# Designing a minibinder for a leucine-rich repeat protein

The target is a leucine-rich repeat domain-containing protein from Acholeplasmataceae.

Target sequence: MGLKYKATKDGITITGYDGKIIDLVIPDAIDGIPVVAIDDHAFKYCYSLKSIKFPNSITKIGNYAFFFCLDLEEIKLPMNLKSVGDYAFMNVSKVEYIVIPKSVEDVGVYSFAFHSIYGIMKKIFLERKRVPKGWKSWHFDNVFVYLKDRWEYDENGIPVVKWMNEEEAYSFLEENKRL

Starting binder: SVMERTAKAFIQILKKLKEDDDKENKEELEELEERLKEIISSGGDIDEEALIKAMNKKLKAQKKIFIKKMEKRLQ

Every structure and binding outcome here is a computational prediction, not a measurement.

## Binder helices and target loops

Problem: The starting binder has no reliable pose, so its Leu59 and Phe66, in helix 3, have no assignable partners. What do L59G and F66M do?

Solution: Predicted affinity rises, and this design becomes the incumbent. Gly59 grazes target Asp141 and Asn142, while Met66 rests against target Met121 and Phe144. Less bulk may let the helix settle, though neither change can be credited alone.

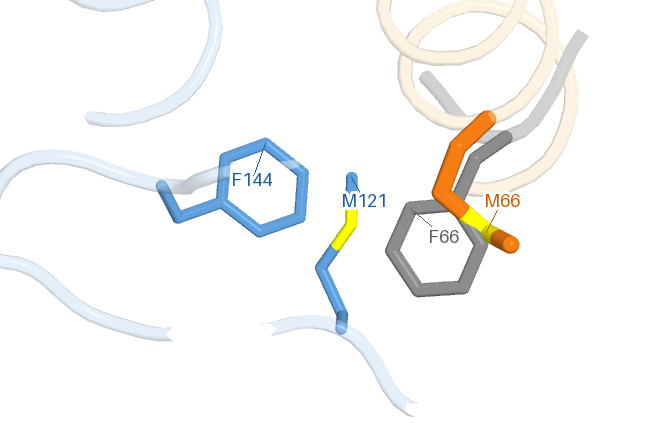
F66M beside target Met121 and Phe144, with the old side chain gray, the new one orange and target residues blue. In every panel, a dashed line is a polar contact in that particular model; the discussion ignores those that don't recur across predictions.

Problem: Binder Ala9, in helix 1, brushes target Tyr47 and Leu70; binder Met70, in helix 3, lies against target Phe144 and Leu173. How do A9S and M70K fare?

Solution: The pair comes out behind in the prediction and is dropped. No dependable pose remains. Both changes add polarity beside hydrophobic residues, but this round cannot separate their effects.

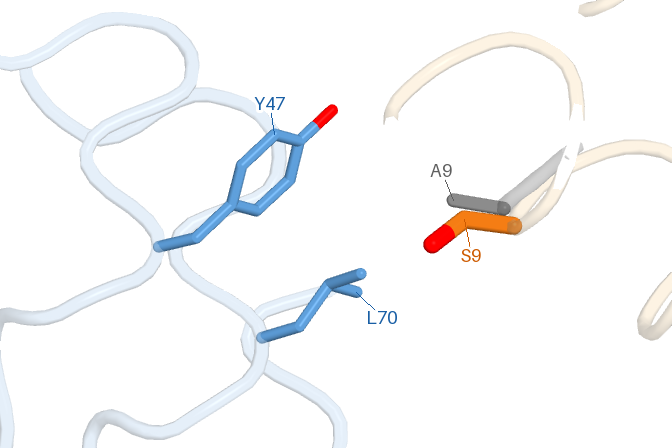
A9S with target Tyr47 and Leu70.

Problem: Binder Lys16, in helix 1, leans on target Tyr118, and binder Gly59 skims target Asp141 and Asn142. What follows from K16L and G59F?

Solution: Predicted affinity holds about level, so the incumbent stays. Leu16 has no lasting partner, while Phe59 meets target His115 and Asn142. Loss and gain may cancel.

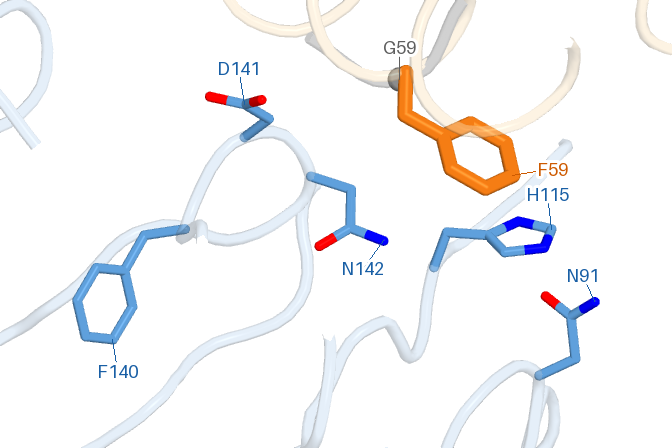
G59F with target His115, Asp141 and Asn142.

Problem: Binder Val2 touches target Tyr45, and binder Gln62 just reaches target Asn142. What about V2I and Q62H?

Solution: The variant is predicted to bind more tightly, and both changes are kept. Ile2 finds no steady contact, but His62 sits against target Gly119 and Met121 and hydrogen-bonds to the Gly119 backbone, plausibly anchoring helix 3 to that loop. Elsewhere, binder Glu71 gains contact with target Leu173.

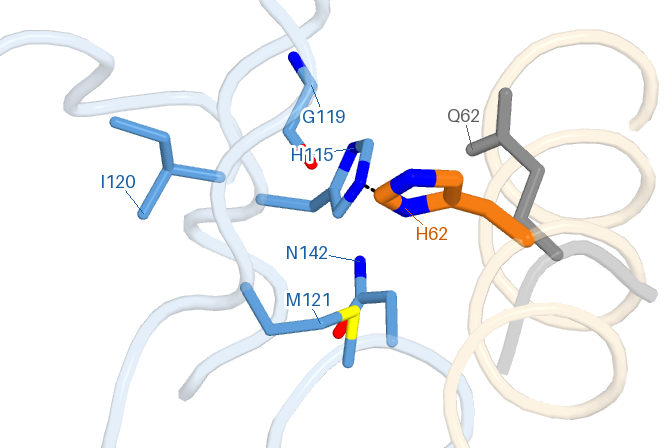
Q62H with target Gly119, Met121 and Asn142.

## The aromatic patch around target Tyr45 and Phe68

Problem: In helix 1, binder Arg5 lies on target Tyr47 and binder Phe10 on target Phe68. Where do R5L and F10L lead?

Solution: Predicted affinity falls, and neither is kept. Both leucines retain those partners, but binder Lys63 loses contact with target Val143 and its hydrogen bond to the target's Phe140 backbone. The cost may therefore arise away from the changes.

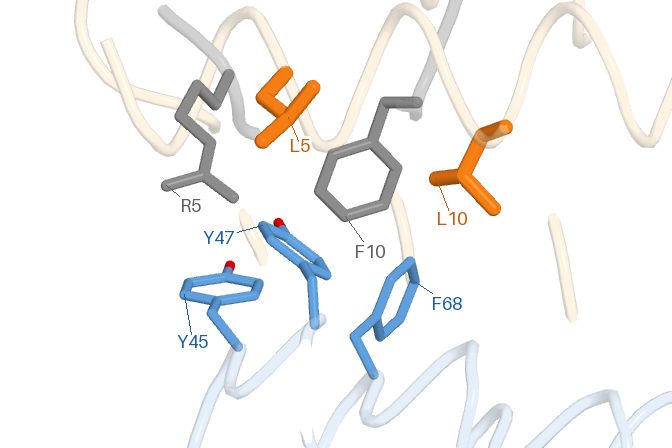
F10L and R5L with target Tyr45, Tyr47 and Phe68.

Problem: Binder Glu48, in helix 3, forms a salt bridge with target Lys44 and a hydrogen bond with target Tyr45. Binder His62 holds target Gly119 and Met121. What happens with E48Q and H62N?

Solution: By the model, this variant is far less likely to bind, and the incumbent stands. No reliable pose emerges. Glutamine lacks the charge for a salt bridge, and asparagine lacks histidine's ring and reach; either loss could be responsible.

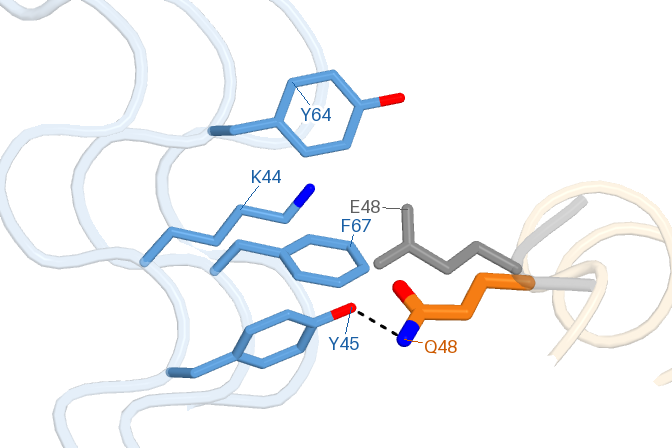
E48Q with target Lys44, Tyr45 and Phe67.

Problem: In helix 3, binder Met55 contacts target Phe68 and Met90, while binder Lys58 has no steady partner. How do M55Q and K58L compare?

Solution: They come out ahead in the prediction and are carried forward. Gln55 stays against target Met90 and adds a hydrogen bond to target Asn91, while Leu58 meets target His115. An amide may suit this partly polar spot. Helix 1 also trades contacts, with binder Met3 gaining target Tyr45 and Phe68.

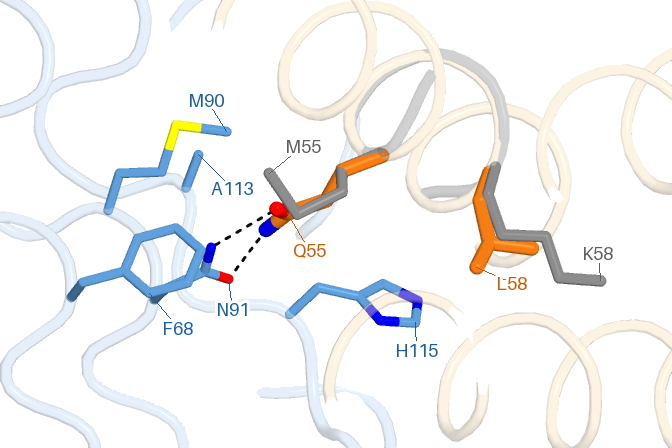
M55Q and K58L with target Phe68, Met90, Asn91 and His115.

## The target's Ile117 loop and Leu173 helix

Problem: Binder Phe10 now rests on target Ile117, and binder Lys60 on target Asp141. What do F10L and K60H bring?

Solution: Predicted affinity is essentially unchanged, and neither is adopted. Leu10 contacts target His115, and His60 keeps target Asp141. Each replacement may offer roughly equivalent packing.

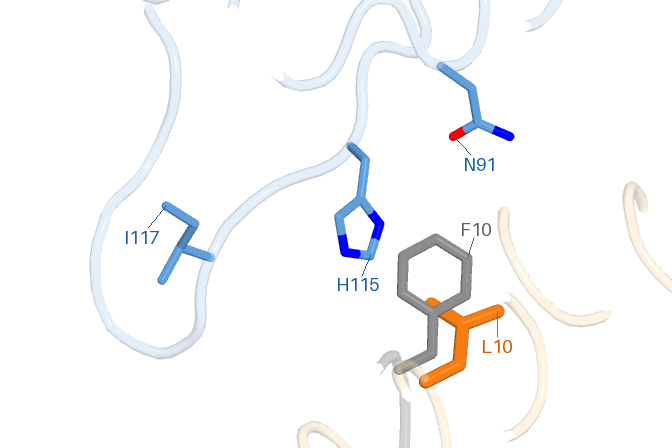
F10L with target Asn91, His115 and Ile117.

Problem: Binder Ile67 nestles among target Phe144, Leu173, Asn176 and Lys177. Binder Glu71 touches target Leu173 and forms a salt bridge with target Lys177, but sits near the like charge of target Glu174. What is the effect of I67S and E71K?

Solution: Predicted affinity falls sharply, so the incumbent remains. The model cannot place the variant with confidence. Serine probably leaves a hydrophobic site unfilled, and lysine could repel target Lys177.

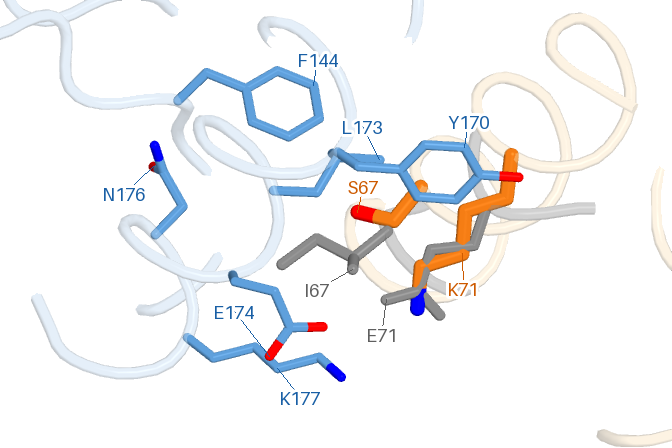
E71K and I67S with target Phe144, Leu173, Glu174 and Lys177.

Problem: Binder Ile13 touches target His115, Ile117 and Gly119, and binder Met70 still lies on target Phe144 and Leu173. What comes of I13V with M70K?

Solution: Predicted affinity increases, giving a new incumbent. Val13 contacts target Ile117, Tyr118 and Gly119, perhaps fitting this loop better. Lys70 keeps both of methionine's partners, presumably through its hydrocarbon stem. The earlier setback with M70K may thus reflect A9S or the different surrounding sequence.

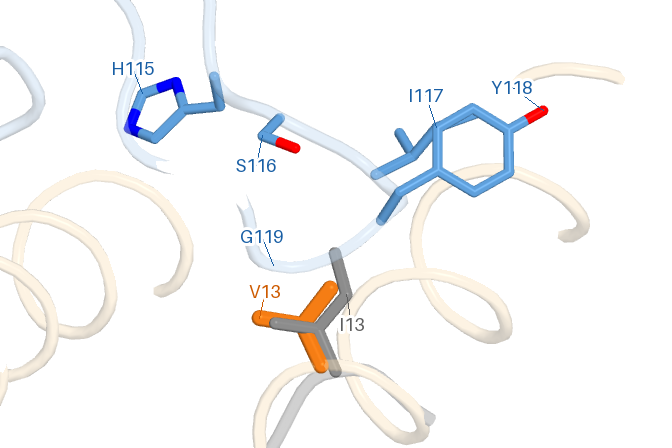
I13V with target His115, Ile117, Tyr118 and Gly119.

Problem: Neither binder Arg5 nor binder Glu31, in helix 2, now touches the target consistently. How does the design respond to R5F and E31K?

Solution: It is predicted to bind much more weakly, and both are discarded. Neither new residue gains a partner, yet binder Phe10 loses target Ile117, and binder Val13 loses target Tyr118 and Gly119. Contacts at the changed positions do not explain this.

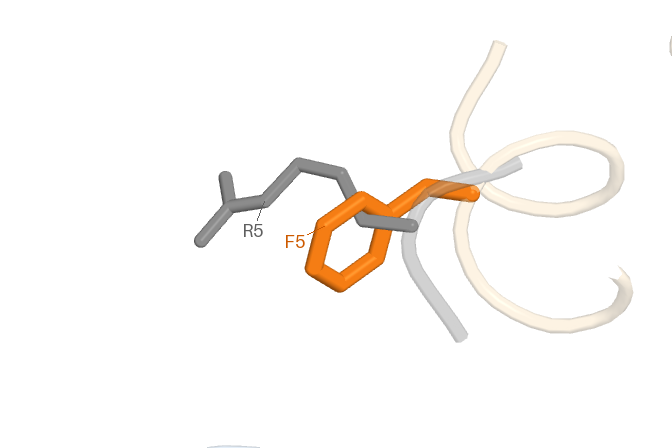
R5F, with no target residue near enough to draw.

Problem: Binder Ile67 still sits among target Phe144, Leu173, Asn176 and Lys177, with binder Glu71 paired to that lysine. What about I67Q and E71D?

Solution: This pair comes out far behind in the prediction and is set aside. Its pose is uncertain. Glutamine brings polarity to a largely hydrophobic site, and aspartate keeps the charge but may lack the reach.

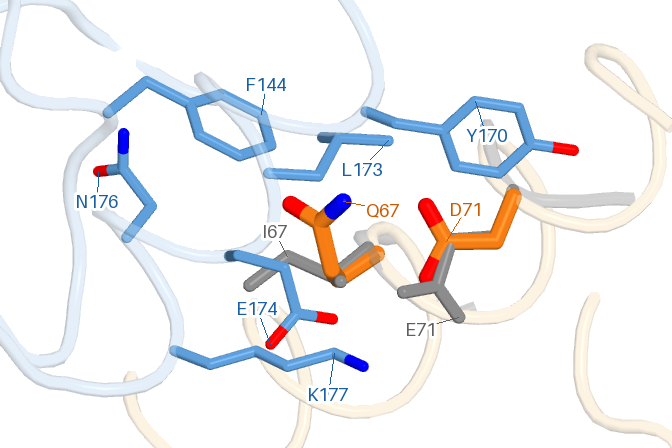
I67Q and E71D, laid onto the earlier design's pose, with target Phe144, Leu173 and Lys177.

## Along the binder's helix 3

Problem: Binder Ile46, in a loop, has no steady target contact, while binder Ile52 lies against target Phe67, Tyr87 and Met90. What do I46T and I52V do?

Solution: Predicted affinity decreases steeply, and the incumbent stays. Neither new residue holds the target, and binder His62 and Lys63 lose hydrogen bonds to its backbone. Valine may be too short for this hydrophobic cluster, though Thr46 could also disturb the binder's fold.

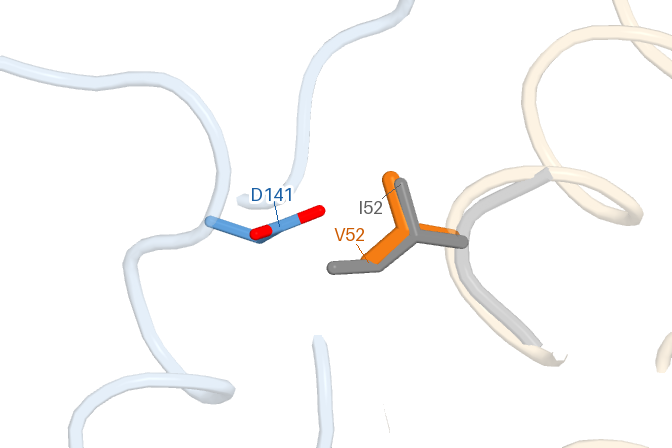
I52V with target Asp141, the old binder laid onto the new pose.

Problem: Binder Ala9 now touches target Ile117. Binder Gln55 contacts target Met90 and hydrogen-bonds with target Asn91 and His115. How do A9S and Q55Y turn out?

Solution: The model rates binding far less likely, so neither is kept. No trustworthy pose appears. Tyrosine may crowd the site that the amide fits, but A9S, now present in two losing rounds, is also suspect.

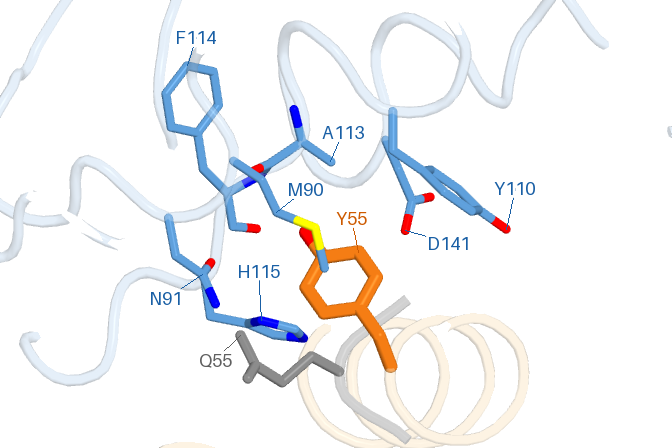
Q55Y with target Met90, Asn91 and His115.

Problem: Binder Asn56 rests on target Tyr110, and binder Ile67 spans target Phe144 and the Leu173 helix. Where do N56E and I67V take the design?

Solution: Predicted affinity falls a long way, and both are dropped. The pose shifts, neither new residue keeps a steady contact, and binder His62 loses target Gly119. Position 67 may need isoleucine's full bulk, or the added charge may be unwelcome.

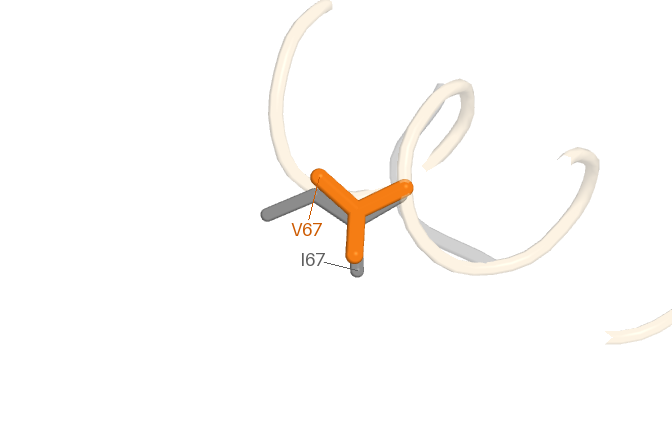
I67V, the old binder laid onto the new pose, with no target residue near enough to draw.

Problem: Binder Phe10 contacts target His115 and Ile117, while binder Leu74 covers target Ala169 and Tyr170. What results from F10L and L74K?

Solution: The variant is predicted to bind far more weakly, leaving the incumbent in place. It has no settled pose. Since F10L appeared in a neutral round, suspicion leans toward the charge replacing hydrophobic Leu74, though that change is never tested alone.

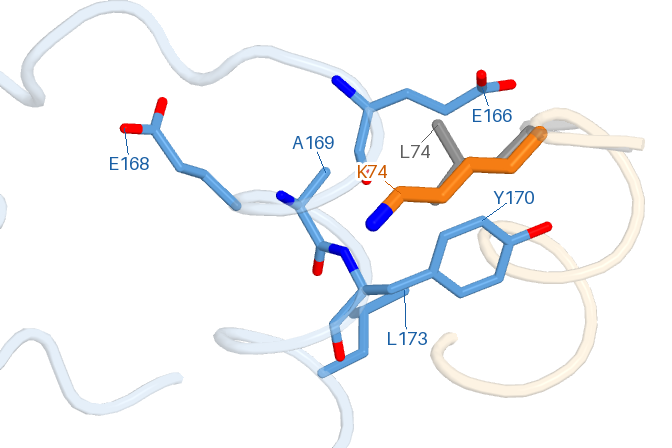
L74K, laid onto the earlier design's pose, with target Ala169 and Tyr170.

## The whole interface

The best design carries V2I, I13V, M55Q, K58L, L59G, Q62H, F66M and M70K. It comes out far ahead of the start in the prediction, with a confidently modelled interface.

Final binder: SIMERTAKAFIQVLKKLKEDDDKENKEELEELEERLKEIISSGGDIDEEALIKAQNKLGKAHKKIMIKKKEKRLQ

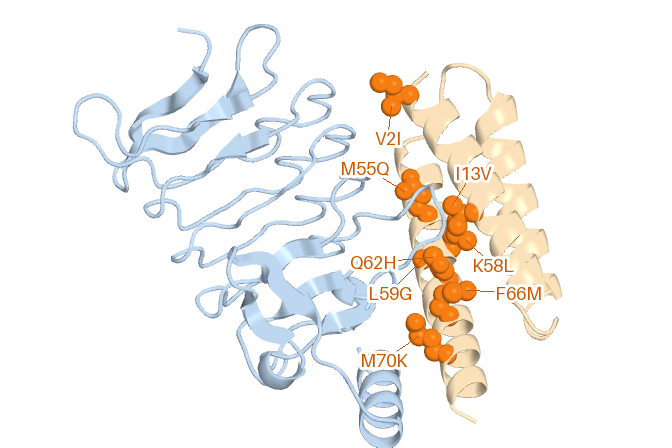
The final complex, target pale blue and binder pale orange, with side chains that differ from the start as orange spheres.

The predictions favor an interface carried mainly by binder helix 3, although paired changes make each position's preference an inference. Hydrophobic side chains suit three sites: binder Ile52 on target Phe67, Tyr87 and Met90; binder Ile67 on target Phe144 and Leu173; and binder Leu74 on target Ala169 and Tyr170. Helix 1 adds nonpolar support, with binder Ile2 and Met3 on the aromatic patch and binder Ala9, Phe10 and Val13 around target Ile117.

The favored polar residues have specific partners. Binder Glu48 and Glu71 pair with target Lys44 and Lys177 respectively, binder Gln55 hydrogen-bonds to target Asn91, and binder His62 and Lys63 hold the target's backbone. Flexible chains serve at binder positions 66 and 70.

The predictions disfavor designs that shorten binder Ile52 or Ile67, make positions 9, 67 or 74 polar, put a bulky ring at 55, or replace either salt-bridging glutamate.